A tyrosine on a β-strand, flanked by a methionine, a serine and arginines, marks the heart of this site on a legume lectin domain-containing protein from Brassiceae. The binder is a 69-residue helical miniprotein. All structures and binding effects here are computed, not measured.

Target sequence: MFKPMSFDKEVELFGDSKLINEGSSIQLTNSVSGSEGRVVYKEPINLSNSLSFSSYFSFSMPNETDDVMAFVMVPTSLDLGLFGNKNNNSSSALGFLFEHAKNETVVAFEFDISNRGNRARILLGKPESSEVRNLSFEGDLLMMENGGSTLSCMIDYESSLKRMMVRFRKLGTRKMLDPFFDFSVDLEELWNGGEFMVGLSSTNGNSSEEHVLHSWSFDIRHPTPVCVPPPMWMHPQPSDTSKR

Starting binder: MKKLRRMLKELFKELSPEIQEMVLRMLREMARQGATEAQLIAAVDYLSWYNPEEIKEKLEEFFEEVAKQ

Modelled complex:
Amino acid sequence: MFKPMSFDKEVELFGDSKLINEGSSIQLTNSVSGSEGRVVYKEPINLSNSLSFSSYFSFSMPNETDDVMAFVMVPTSLDLGLFGNKNNNSSSALGFLFEHAKNETVVAFEFDISNRGNRARILLGKPESSEVRNLSFEGDLLMMENGGSTLSCMIDYESSLKRMMVRFRKLGTRKMLDPFFDFSVDLEELWNGGEFMVGLSSTNGNSSEEHVLHSWSFDIRHPTPVCVPPPMWMHPQPSDTSKR
Amino acid sequence: MKKLRRMLKELFKELSPEIQEMVLRMLREMARQGATEAQLIAAVDYLSWYNPEEIKEKLEEFFEEVAKQ
């Protein structure tokens, strides 16, 4: 988390993604409608021996419609070249999984963050047969600052609880937030040995907006000592920002 | 710099002087390692997700890791 990352050494880029700001940021989508960009962290995440996991990222999406971002977790056996495949549905950041990874067990979160009816989607399991949960939400999560918004996302997996939480907020705010997603999952059971690859996928849909990833980090944590730290839910947040 | 200073001021309102100094040491070490202002801002934002004791633990882990390298 606190090590400076040069993305050119830490990630592999796919689709329309390109390095900007001397490799300290990634432009995921370009200024052409239907742009798709993806990035994969080069090192697998390994949660063997009941390790816990957090991922933090910050990104900018302008105040326009059809701005979509997704976080994906895929098996290490997946041919990562699939992240470069363009899908025919520019309104989804997960379409490449449905088209090219139908029989792979995946975990993915998709966020359509706009001022026209925000939606979120969870994919748990094989894309062709998994339960897809669609969530709609309204709220002050939206980045209604002039000239666009920067958001941060925190994804927490606690292995002792087999629980994953995903939270968003406007960068720099201290407002306690409800998780958008709070669900049970056993990542060691999904993938033998608890090893997987992580990626980000973005599309600008029918807009021409450039989406920028500013920071992306990972924290692999050991189980805590007998003096128990608070559970992940003990980062208290109001429970009123999600709709279905 | 203005954004970073504003965010630090907000974060520090709930931190002891000891933890405040640890945050400043972390930022200086990150800058020494070549961190951009955007990366420093992201680190402060990351810490703001946690309570003071969790922040202290993460900073202790960071400094232990730095000492090994």

The binder's third helix lies across that tyrosine, target Y56. Each mutant makes one or more swaps in the template, meaning the best binder so far.

F62D replaces a helix 4 phenylalanine that rests against target F2. Predicted binding is essentially unchanged, and the template stays. The aspartate hydrogen-bonds to the backbone of target M1, perhaps offsetting the lost packing.

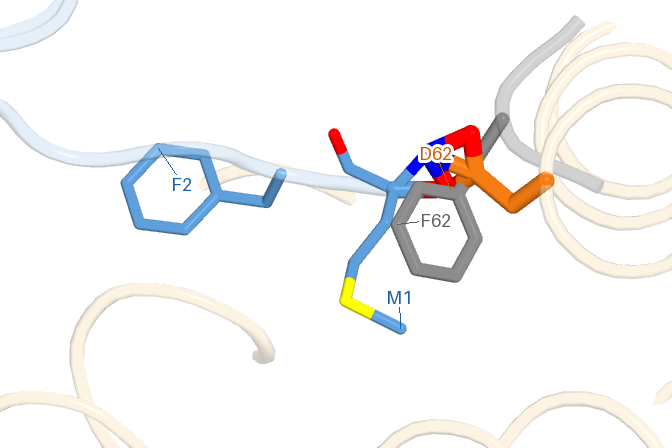
F62D near target M1 and F2, with the old side chain gray, the new one orange and target residues blue. Each close-up shows one of several predicted models, with close polar atoms joined by dashes; the discussion ignores those that don't recur across predictions.

M7K+W49S alters a helix 1 methionine touching target L171 and G172, and a helix 3 tryptophan covering target Y56, M154, R167 and R169. The pair is predicted to diminish binding sharply. The binder shifts, with the serine only grazing target M154 and the lysine near target R169. Lost packing and charge repulsion could both contribute.

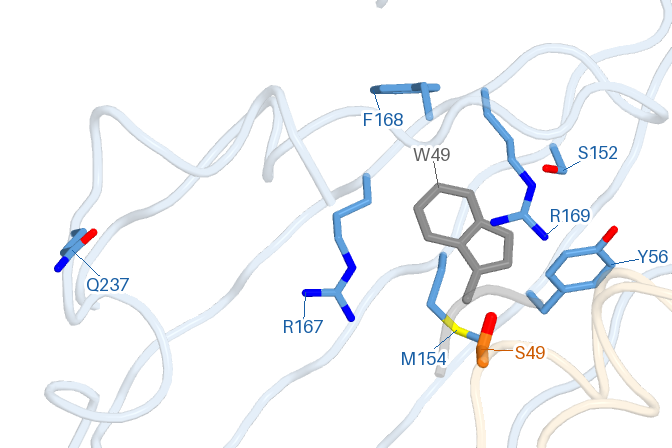
W49S among target Y56, M154, R167 and R169.

K3G+D45L removes a helix 1 lysine that brushes target L171, and a helix 3 aspartate that hydrogen-bonds to target Y56, S152 and G172 and pairs with R169. Predicted binding holds about level, and neither swap is kept. The leucine meets target Y56, but the binder docks differently, so this says little about the original arrangement.

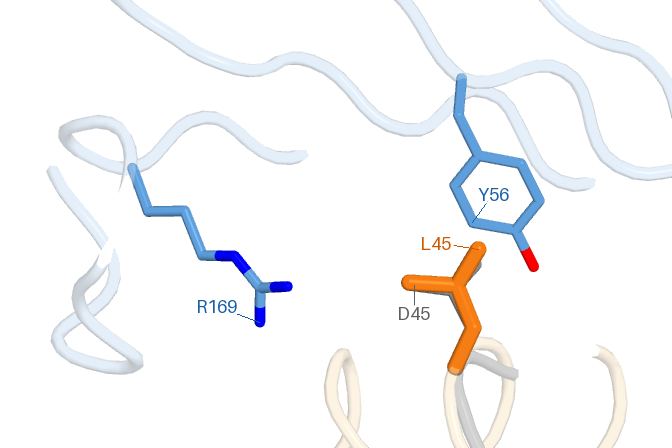
D45L by target Y56 and R169, with the old binder overlaid on the new pose.

D45Q+Y46H changes that aspartate and its neighbor, which contacts target M1, F2, Y56 and M154. Predicted binding is again about unchanged, leaving the template in place. In a different pose, glutamine lies against target F2 and Y56 while histidine hydrogen-bonds to target D156, possibly compensating for the old contacts.

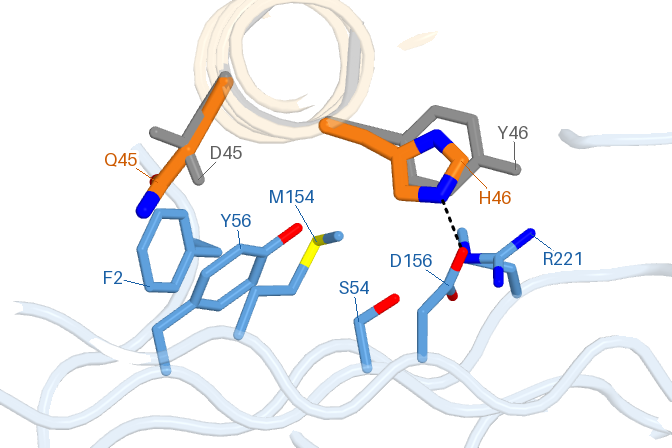
D45Q+Y46H near target F2, Y56, D156 and R221, with the old binder overlaid on the new pose.

Y46A+Q69N trims the same tyrosine and changes the terminal glutamine, which skims target K3. Predicted binding is improved, and this becomes the template. Alanine still touches target Y56, the asparagine has no lasting contact, and binder D45 loses its salt bridge. A small side chain may seat helix 3 more comfortably, though neither swap is tested alone.

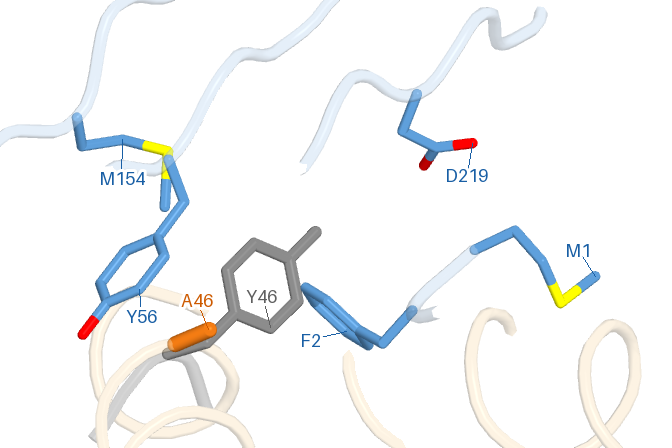
Y46A beside target M1, F2, Y56 and M154.

A46G+K58E removes the methyl group facing target Y56 and reverses a helix 4 charge paired with target D219. Predicted binding falls steeply. Glycine scarcely reaches the target, and glutamate, while touching target F2, sits near the acidic D219. Repulsion and glycine's poor helix propensity are both plausible causes.

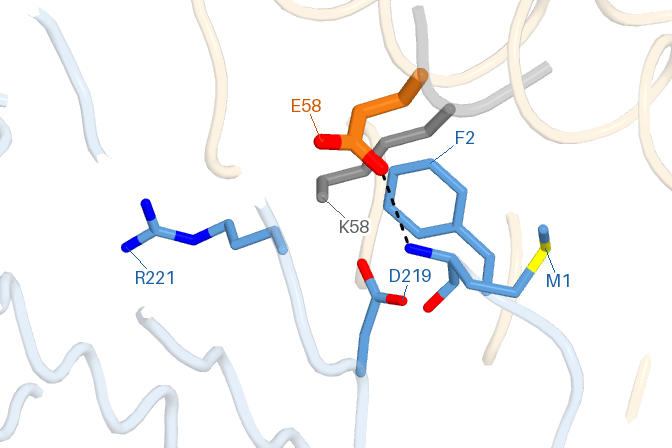
K58E near target F2, D219 and R221.

M7F+A46G pairs that glycine with a swap of the methionine lying on target L171 and G172. Predicted binding is reduced. Phenylalanine keeps both contacts, whereas glycine again makes only glancing ones, which points tentatively to the missing methyl group.

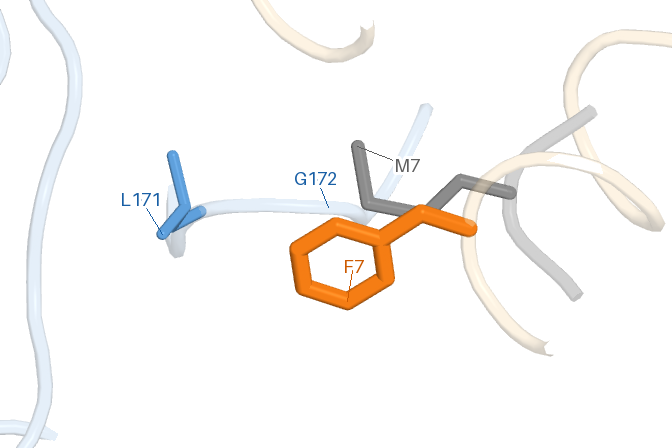
M7F against target L171 and G172.

Q39S+D45N shortens a helix 3 glutamine bonded to the backbone of target P4 and M5, and neutralizes the aspartate bonded to target Y56, S152 and G172. The result is a large drop in predicted binding. The pose shifts, and serine finds the backbone of target M5 and S6. Of the aspartate's hydrogen bonds, asparagine retains only that to target S152, suggesting that this spot prefers a carboxylate's paired acceptors.

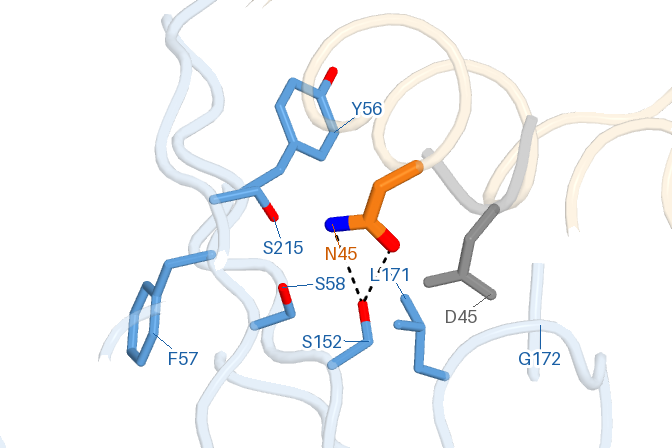
D45N among target Y56, S152, L171 and G172.

Q39M+D45L makes the same two hydrogen-bonding residues hydrophobic. Predicted binding is greatly reduced. No reliable docking arrangement emerges, so contacts cannot explain the result, although neither side chain could reproduce the old bonds.

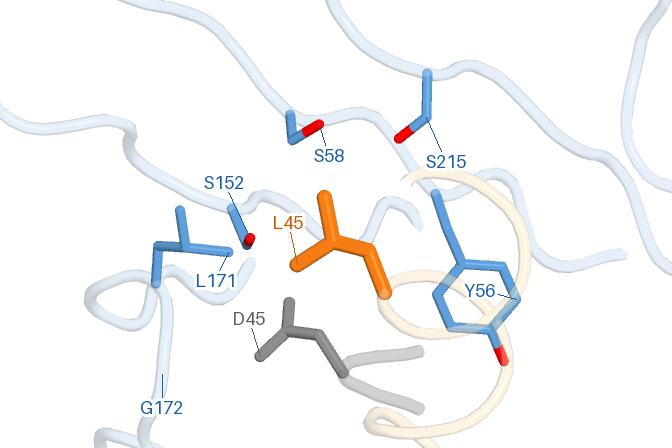
D45L with target Y56, S152, L171 and G172.

A35Q+D45M changes a loop alanine that grazes target P4, along with the aspartate at target Y56. This mutant is predicted to diminish binding severely. The binder adopts another pose, with glutamine on target H222 and methionine on target Y56, apparently a poor exchange for the polar network.

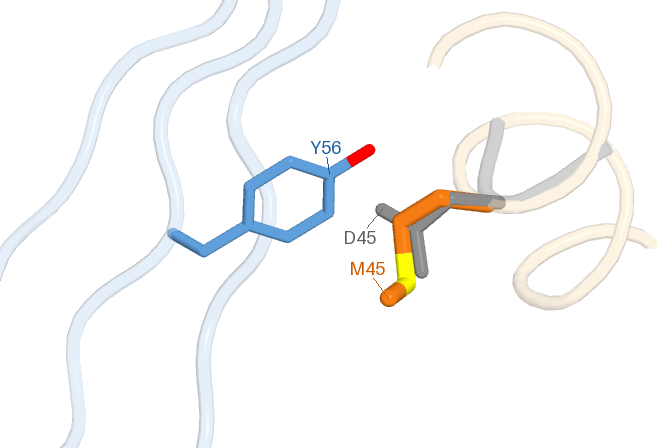
D45M at target Y56, with the old binder overlaid on the new pose.

D45W alone replaces the aspartate linking target Y56, S152 and G172. Predicted binding is much reduced. Tryptophan leans on target Y56, but the hydrogen bonds vanish and the binder shifts, pulling its M7 off the target loop. This single swap suggests that bulk cannot substitute for the aspartate's polar anchoring.

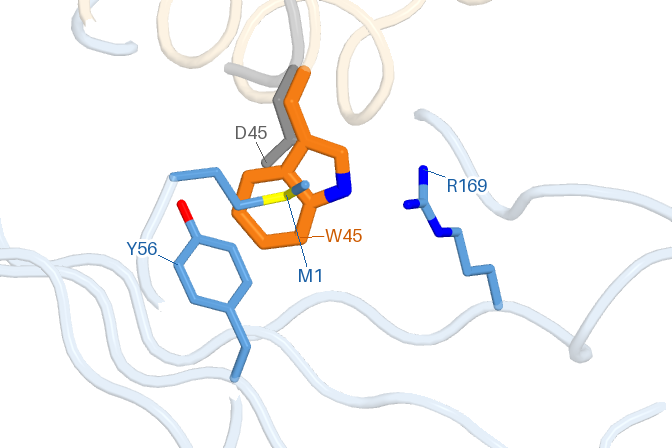
D45W near target M1, Y56 and R169.

M30A+A46Y shortens a helix 2 methionine touching target P4 and restores tyrosine where alanine meets target Y56. Predicted binding declines. Binder position 30 loses contact, while the tyrosine lies against target F2 and Y56. This fits a preference for alanine at 46, but the lost methionine could also be responsible.

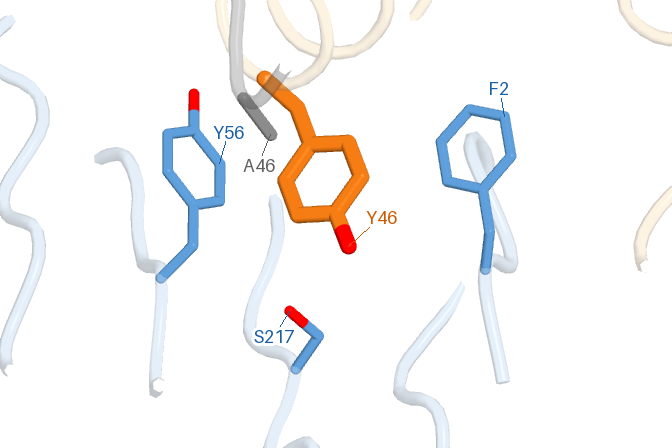
A46Y beside target F2, Y56 and S217.

M7K+M30A replaces two methionines, one on target L171 and G172, the other on target P4. Together they are predicted to diminish binding greatly. Lysine hardly reaches target G172, alanine makes no stable contact, and in the shifted pose binder D45 loses its bonds to target S152 and G172. Peripheral packing may help hold the center in register.

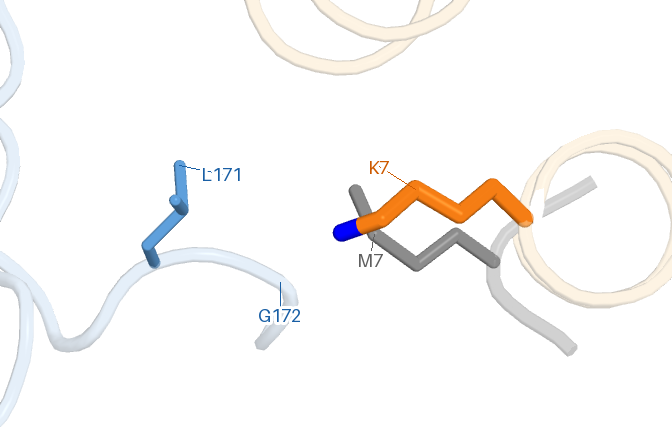
M7K near target L171 and G172.

W49Y exchanges the tryptophan spanning target Y56, M154 and R167 through R169 for a smaller aromatic. The swap is predicted to boost binding and enters the template. Tyrosine preserves most of the packing and hydrogen-bonds to the side chain and backbone of target S152, while binder D45 regains its salt bridge. A ring tipped with a hydroxyl seems well suited to this partly polar patch.

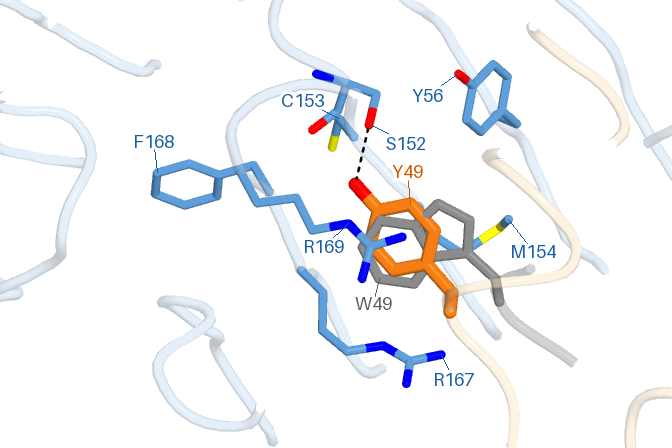
W49Y among target Y56, S152, M154, R167 and R169.

M26W+S48L enlarges a helix 2 methionine touching target F2 and a helix 3 serine hydrogen-bonded to target R169. Predicted binding is improved, and both swaps are kept. Tryptophan settles against target M1, leucine reaches target G172 and R174, and binder Y50 gains a hydrogen bond to target S54. Added packing on the flanking loops probably helps, though the two contributions cannot be separated.

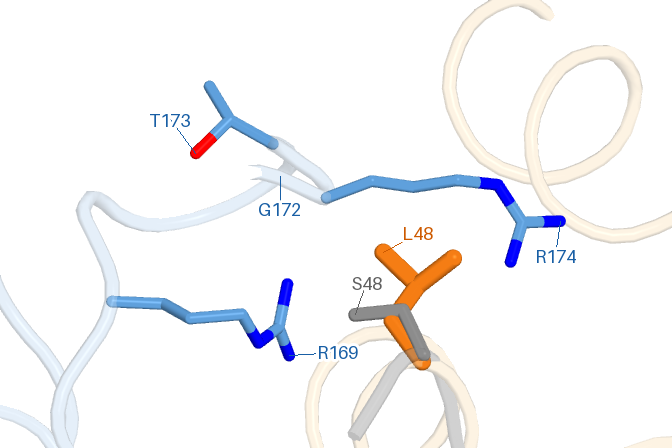
S48L beside target R169, G172, T173 and R174.

That mutant is the best overall. It carries M26W+Y46A+S48L+W49Y+Q69N, with a confidently modelled interface and predicted binding greatly improved over the start.

Final binder: MKKLRRMLKELFKELSPEIQEMVLRWLREMARQGATEAQLIAAVDALLYYNPEEIKEKLEEFFEEVAKN

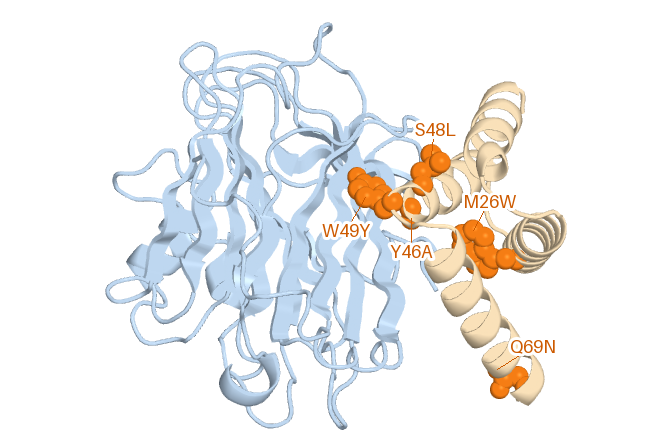
The final complex, with the target pale blue, the binder pale orange and side chains that differ from the start as orange spheres.

The predictions favor a binder whose third helix carries the interface. Aspartate at 45 ties together target Y56, S152 and G172, alanine at 46 fits against target Y56, and tyrosine at 49 combines aromatic packing with hydrogen bonds to target S152. Paired swaps suggest, less firmly, hydrophobic side chains at binder positions 7, 26, 30 and 48, and lysine at 58 opposite target D219. The predictions argue against lysine at 7, glycine at 46, serine at 49 and glutamate at 58, although each appears only alongside another swap. Above all, they favor keeping binder D45: mutants that replace it at best break even, and then only in a different pose.